User: The target is a death domain-containing protein from Flavobacteriaceae: MGRILFYLIVFILLGSCKQQASTEAVIEKAEEFFSVDSLPKPNEINDQALTILKEWQEFNGLETTFESLYRVANREDLELVIEDLIEKQKTLEASTYPTTFDKPQIKSRQKVFKTYILKTKGNLEYRSGTKASTIEMINAYNAFRNQFNVIVNSQLDTTLILSE

The starting design is a nanobody: QLQLVESGGGLVQAGGSLRLSCTASGRSSYMGWFRQGPGKEREFVALIRVYLGDTYYADSVKGRFTISRDNAKNTLYLQMNSLKSEDTAVYYCAAGREFSDDEDDYDYWGKGTRVTVSS

Computed backbone of the complex, before any changes:
Amino acid sequence: MGRILFYLIVFILLGSCKQQASTEAVIEKAEEFFSVDSLPKPNEINDQALTILKEWQEFNGLETTFESLYRVANREDLELVIEDLIEKQKTLEASTYPTTFDKPQIKSRQKVFKTYILKTKGNLEYRSGTKASTIEMINAYNAFRNQFNVIVNSQLDTTLILSE
Amino acid sequence: QLQLVESGGGLVQAGGSLRLSCTASGRSSYMGWFRQGPGKEREFVALIRVYLGDTYYADSVKGRFTISRDNAKNTLYLQMNSLKSEDTAVYYCAAGREFSDDEDDYDYWGKGTRVTVSS
């Protein structure tokens, strides 16, 4: 009788600690992962650039993967997006660039973006600074997307000057 | 299974404006508008990359039509200004997985809403 009651008391105390630890762990995990609604969005690519880019399948594959970043709900979702971005970035590097965009400036922006994909992968593994590196990755991607606008706008300005 | 329901069609005078709406039962990365005029094949009007915000338009509507989205309401809009008789059509909301002006790349379609532009 006394031993059974003692085991029940110890079991209840252990169960309470487990439950308390589990609740604390769940709260920490929820507080560590950010809402995608708080993430910045890149500027739009203009129509002249989109007319060219829509034929570049590897770029559009990268864009589709990056778009899915704004649907992640947890760390595991973000891990899957990051792994897919690494693969899509490799596929893009190996692709035939449209002549208009086969430029050092595009490749430089792409290298910076690759750096922040890998930084975010590392931060996910160590569970530290993941939101900050995700924002840095988005800023790098925005600079990459904006470079297409810069290039086509530079060509338009040259065309207007020559046609006068 | 994604369901799309259009609304906002009607009769309007040339030069007038209409706004079409499309509510979606789920999420898609790409949404667009197509239209089919009397005796014509269905043609592309506009598309949006839902979360990044890029928009792309058919030449015939560029500068007059604006596609937009309210992600909180999961609703796609088409603001149609400076309407012409050539814009008379059934307008369809569509959802797909690719950045494309080809209707074959869209997997889900609404039933359409009729727009009539009178002279």

How does it sit on the target?

Expert: All structures and binding outcomes here are computed, not measured. Numbering is sequential along each chain, without an antibody scheme.

The nanobody covers a largely helical surface and a nearby loop. Around its CDR2, R49 forms a salt bridge with target E63, Y51 lies against target E67, Y70 and R71, L52 nestles against target P42 and F66, and D54 pairs with target R145. In CDR1, S29 and Y30 reach target R71 and T64. In CDR3, F99 and D101 meet target K54.

Each step makes replacements in the template, meaning the best nanobody so far.

User: The first step is G53K with D54Y. G53 grazes target E44, while D54 bonds to the target's I45 backbone and R145 and rests on its L50. Is binding lost?

Expert: Yes, predicted binding declines sharply, and the template stays. No reliable pose emerges, so new contacts are unknown. Tyrosine cannot form the salt bridge, and lysine may crowd a turn suited to glycine. Either could be responsible.

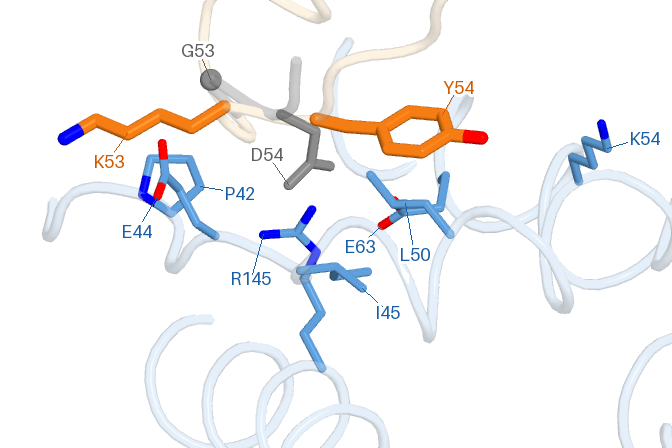
Binder D54Y and G53K near target E44, I45 and R145, with old side chains gray, new ones orange and target residues blue. Here and below, any dashes link polar atoms that lie close in one sampled model; the discussion ignores those that don't recur across predictions.

User: Binder R49 lies along target E63 and E67. How would R49N, together with G53K beside target E44, change the interaction?

Expert: It would be expected to weaken it greatly, so neither is kept. The variant has no dependable placement. Short, neutral asparagine probably serves this acidic patch poorly, though G53K could also be the cause.

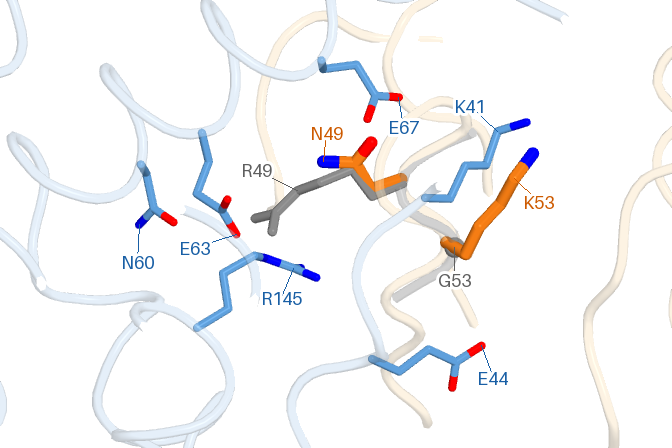
R49N and G53K laid onto the template's pose, near target E44, E63 and E67.

User: Do R49A and L52K make this a weaker binder? R49 pairs with target E63, and L52 touches target P42, F66, E67 and R145.

Expert: Yes, far weaker in the prediction, and the template stands. With no convincing complex, the reason is an inference: alanine removes a salt bridge, while lysine brings positive charge into a partly nonpolar site beside target R145.

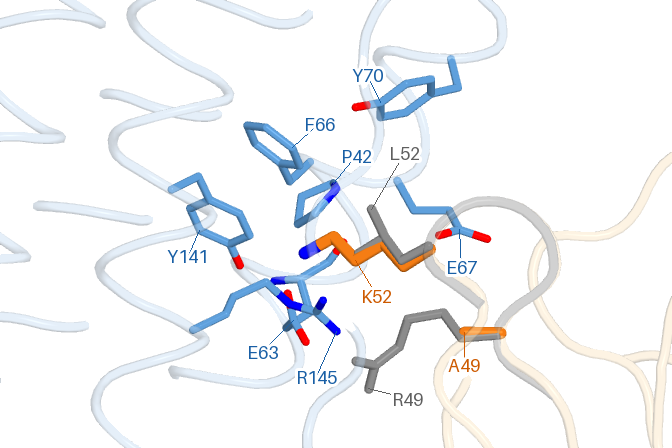
L52K and R49A overlaid on the template's pose, with target P42, E63, F66 and R145.

User: V50 bonds to target E67 through its backbone, and R97, in CDR3, skims target T64. Is a variant with V50N and R97Q expected to keep, gain or lose binding?

Expert: It is likely to keep it, with too little difference to displace the template. N50 retains the backbone bond, which presumably depends little on the side chain, and Q97 still skims target T64. Binder R27 and L52 pick up contacts with target R71 and E63, respectively, without evident benefit.

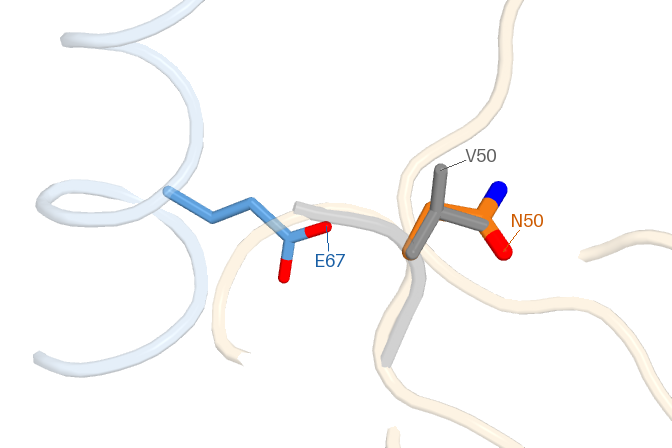
Binder V50N beside target E67.

User: Good or bad for binding: D54E with E103D? D54 holds target I45 and R145, while E103, in CDR3, has no lasting target contact.

Expert: Bad, by a wide predicted margin, so both are dropped. No trustworthy pose appears, although both charges are conserved. Glutamate's extra carbon may misalign the bonds at position 54, but an effect of E103D on loop shape cannot be excluded.

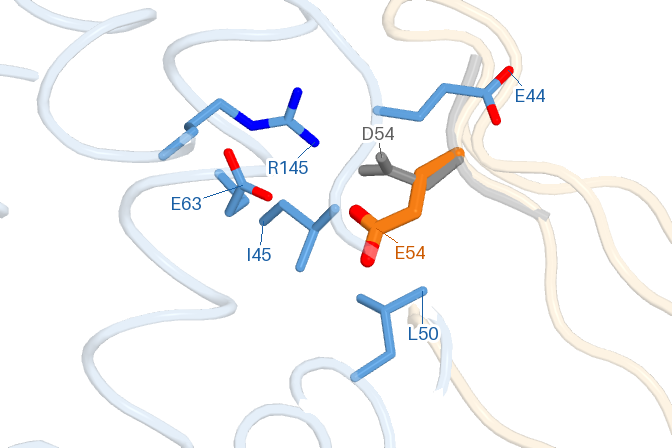
D54E placed on the template's pose, near target I45, L50 and R145.

User: Say we engineer S29F and Y30I into CDR1. S29 touches target E67 and hydrogen-bonds to target R71, and Y30 hydrogen-bonds to target T64. Gain, loss, or no real change?

Expert: A predicted gain, and this becomes the template. F29 spreads across target E67, S68 and R71, while I30 makes no persistent contact. Binder R49 adds a salt bridge to target E67 and binder R97 a backbone bond to target T64, while binder L52 loses its backbone bond to target E67. Broader aromatic packing may outweigh the lost hydrogen bonds, but neither replacement can be credited alone.

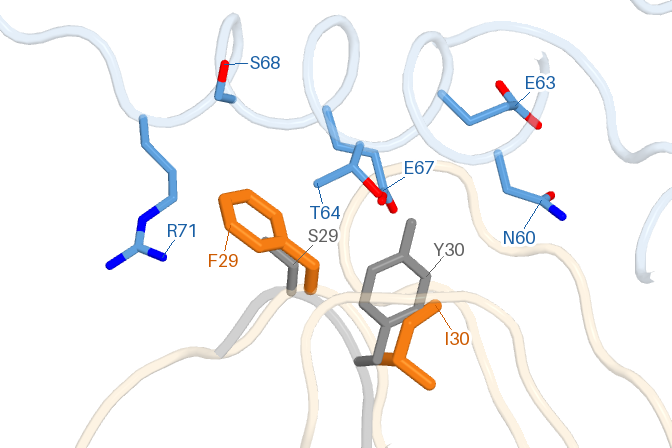
S29F and Y30I facing target T64, E67, S68 and R71.

User: Is binding lost with F29Y and R49Y? F29 covers target E67, S68 and R71, and R49 now bonds to target N60, E63 and E67.

Expert: Yes, modelled binding falls steeply, and the template is unchanged. The variant finds no clear position. Tyrosine at 49 cannot pair charges with the glutamates, a plausible cause, though the added hydroxyl at 29 may also interfere.

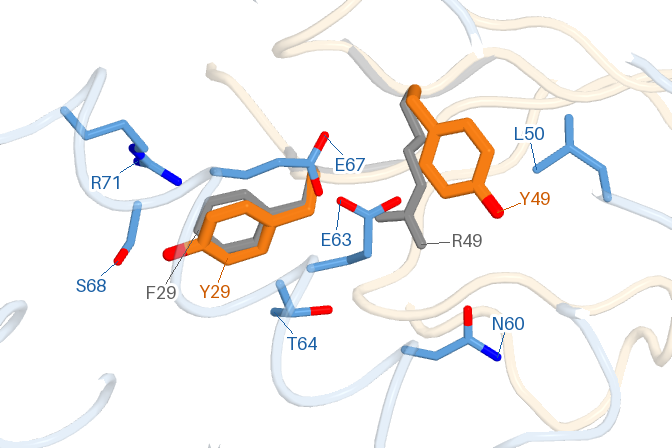
R49Y and F29Y superimposed on the template's pose, near target E63, E67 and R71.

User: Y51 leans on target E67, Y70 and R71, hydrogen-bonding to the last, and F99 rests on target L50 and K54. How would Y51H with F99S change the interaction?

Expert: It is predicted to weaken it severely, so the pair is left behind. The pose is too uncertain to read. Shrinking both aromatic side chains probably strips packing from two separate parts of the site.

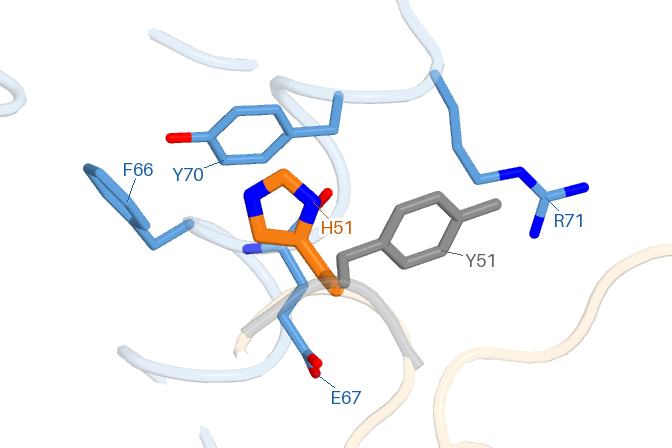
Y51H laid onto the template's pose, beside target E67, Y70 and R71.

User: Do R49Q and L52F weaken the binder? R49 bridges target E63 and E67, and L52 fits among target P42, F66, E67 and R145.

Expert: Yes, computed binding is much weaker, and neither carries forward. No credible pose results. Glutamine can hydrogen-bond but lacks the charge, and phenylalanine may be too bulky for the leucine's niche.

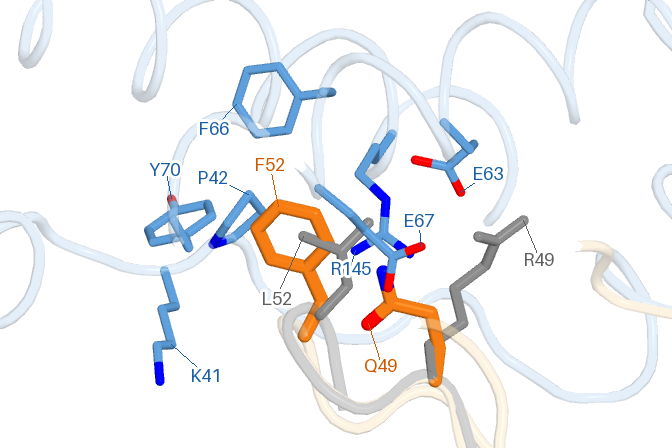
L52F and R49Q overlaid on the template's pose, with target P42, E63, F66 and E67.

User: Should a variant with Y51D and G53R keep, gain or lose binding? Y51 contacts target E67, Y70 and R71, and G53 only brushes target E44.

Expert: It is expected to lose a great deal, so the template holds. Its placement is unresolved. Aspartate gives up ring packing and may repel target E67, while arginine may not fit where glycine does.

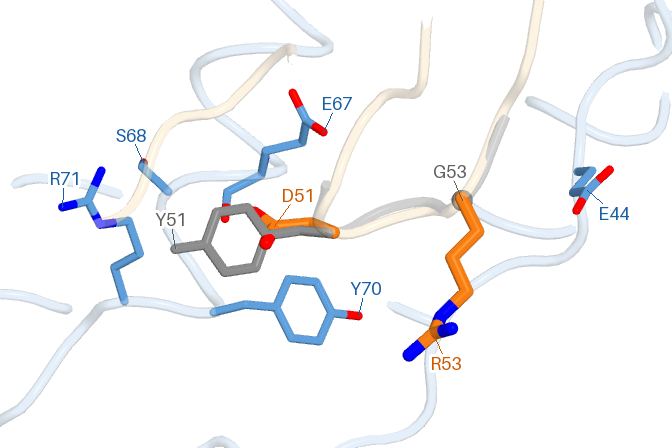
Y51D and G53R set on the template's pose, near target E44, E67, Y70 and R71.

User: Good or bad for binding: R97H alone? R97 has a backbone hydrogen bond to target T64.

Expert: Good, according to the prediction, and H97 enters the template. The histidine makes only glancing contact with target T64, without that bond, so the contacts do not explain the gain.

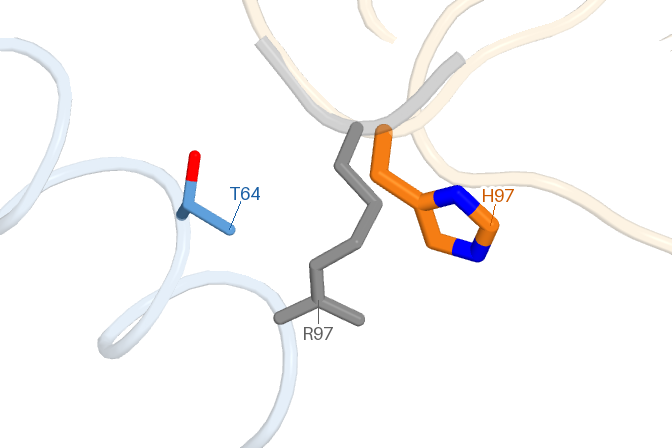
Binder R97H next to target T64.

User: Say we introduce F29Q and L52R. F29 lies over target E67, S68 and R71, and L52 against target P42, F66, E67 and R145. Gain, loss, or no real change?

Expert: A large predicted loss, and both are discarded. There is no reliable complex to inspect. Both replacements trade nonpolar packing for polar groups, and the arginine may also be repelled by target R145.

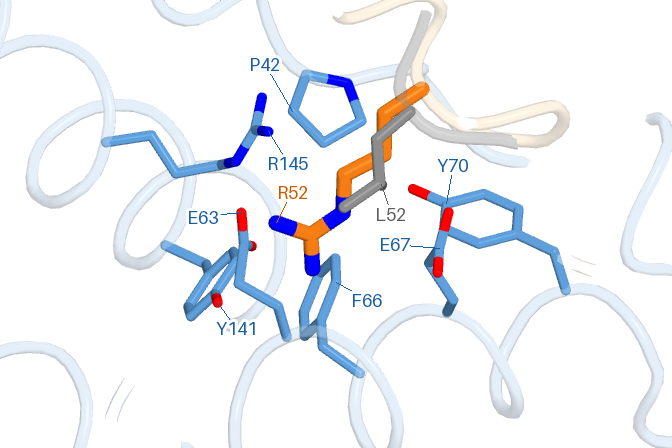
L52R superimposed on the template's pose, among target P42, F66 and R145.

User: Is binding lost with G53H and D54L? G53 just reaches target E44, and D54 bonds to target I45 and R145.

Expert: Yes, predicted binding drops heavily, leaving the template as it is. No pose is well supported. Leucine's side chain can make neither of aspartate's bonds, and histidine may crowd the target's loop.

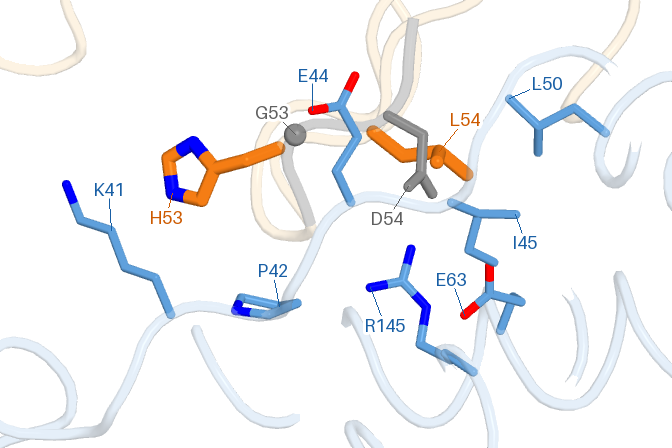
D54L and G53H near target E44, I45 and R145.

User: H97 hardly meets target T64. How would H97S change the interaction?

Expert: It isn't expected to change it appreciably, so the template keeps H97. Serine restores the backbone bond to target T64, which suggests that this bond does not decide the outcome.

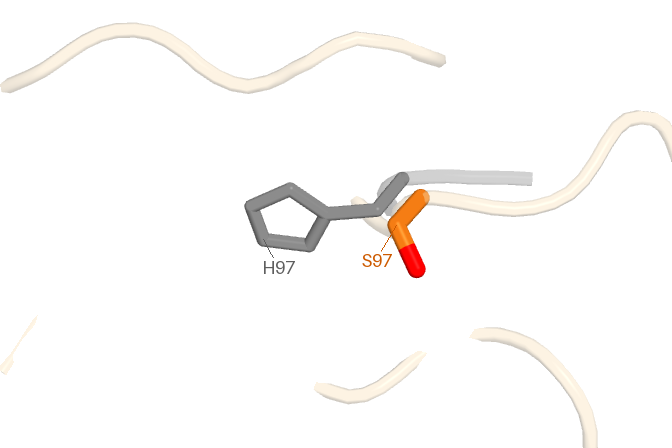
Binder H97S, with no target residue close enough to draw.

User: Does H97S combined with T55K make a weaker binder? T55, in CDR2, lightly touches target D47 and L50, as H97 does target T64.

Expert: No, a stronger one by prediction, and both join the template. K55 forms a salt bridge with target E44, while S97 merely grazes target T64. Binder D54 adds packing against target I45, and binder R49 no longer sits close to the like-charged target R145. Since H97S alone changes little, T55K probably supplies the gain through its new charge pair.

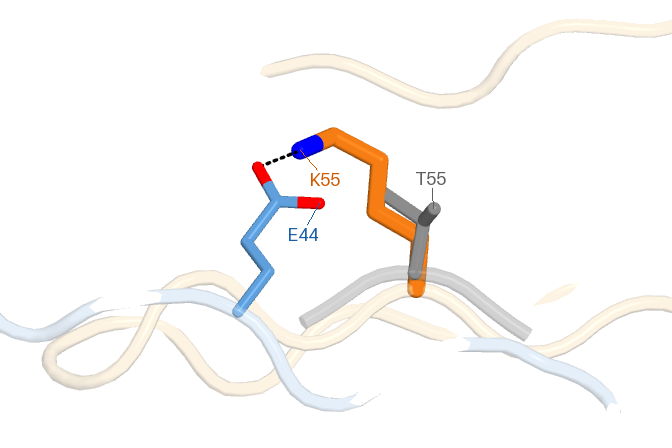
Binder T55K beside target E44.

User: Which design is best overall?

Expert: The one carrying S29F, Y30I, T55K and R97S relative to the start: QLQLVESGGGLVQAGGSLRLSCTASGRSFIMGWFRQGPGKEREFVALIRVYLGDKYYADSVKGRFTISRDNAKNTLYLQMNSLKSEDTAVYYCAAGSEFSDDEDDYDYWGKGTRVTVSS

Its predicted binding is far better than the starting design's, with moderate confidence in the modelled interface.

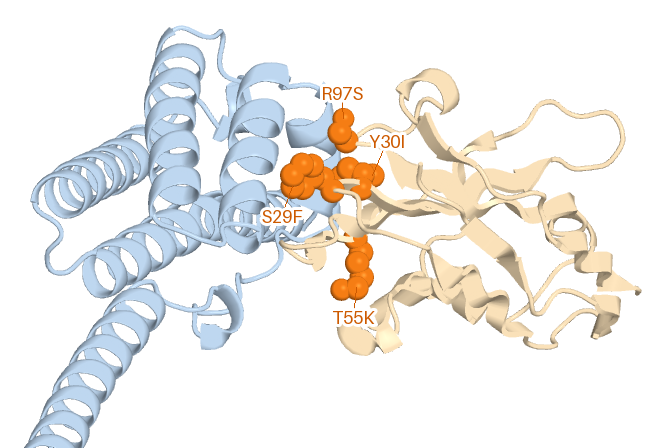
The whole final complex, target pale blue and binder pale orange, with side chains that differ from the start as orange spheres.

User: What does this target want from a binder?

Expert: The predictions favor matched charges around nonpolar packing. Binder R49 pairs with target E63 and E67, binder D54 with target R145, and binder K55 with target E44. The binder's K62 and D101, never varied, pair with target D47 and K54.

For packing, they favor leucine at binder position 52 against target P42 and F66, and aromatic rings at 29 and 51 along target E67 and R71, with F29 accompanied by I30. Binder Y56 and F99 cover target L50 and K54. At binder position 97, histidine or serine is preferred to arginine, for unclear reasons.

They disfavor variants that remove the binder's R49, put charge or a ring at 52, enlarge G53, shrink Y51 and F99, or replace D54, even with glutamate. Those losses all come from paired replacements, so the blame on any single position remains an inference.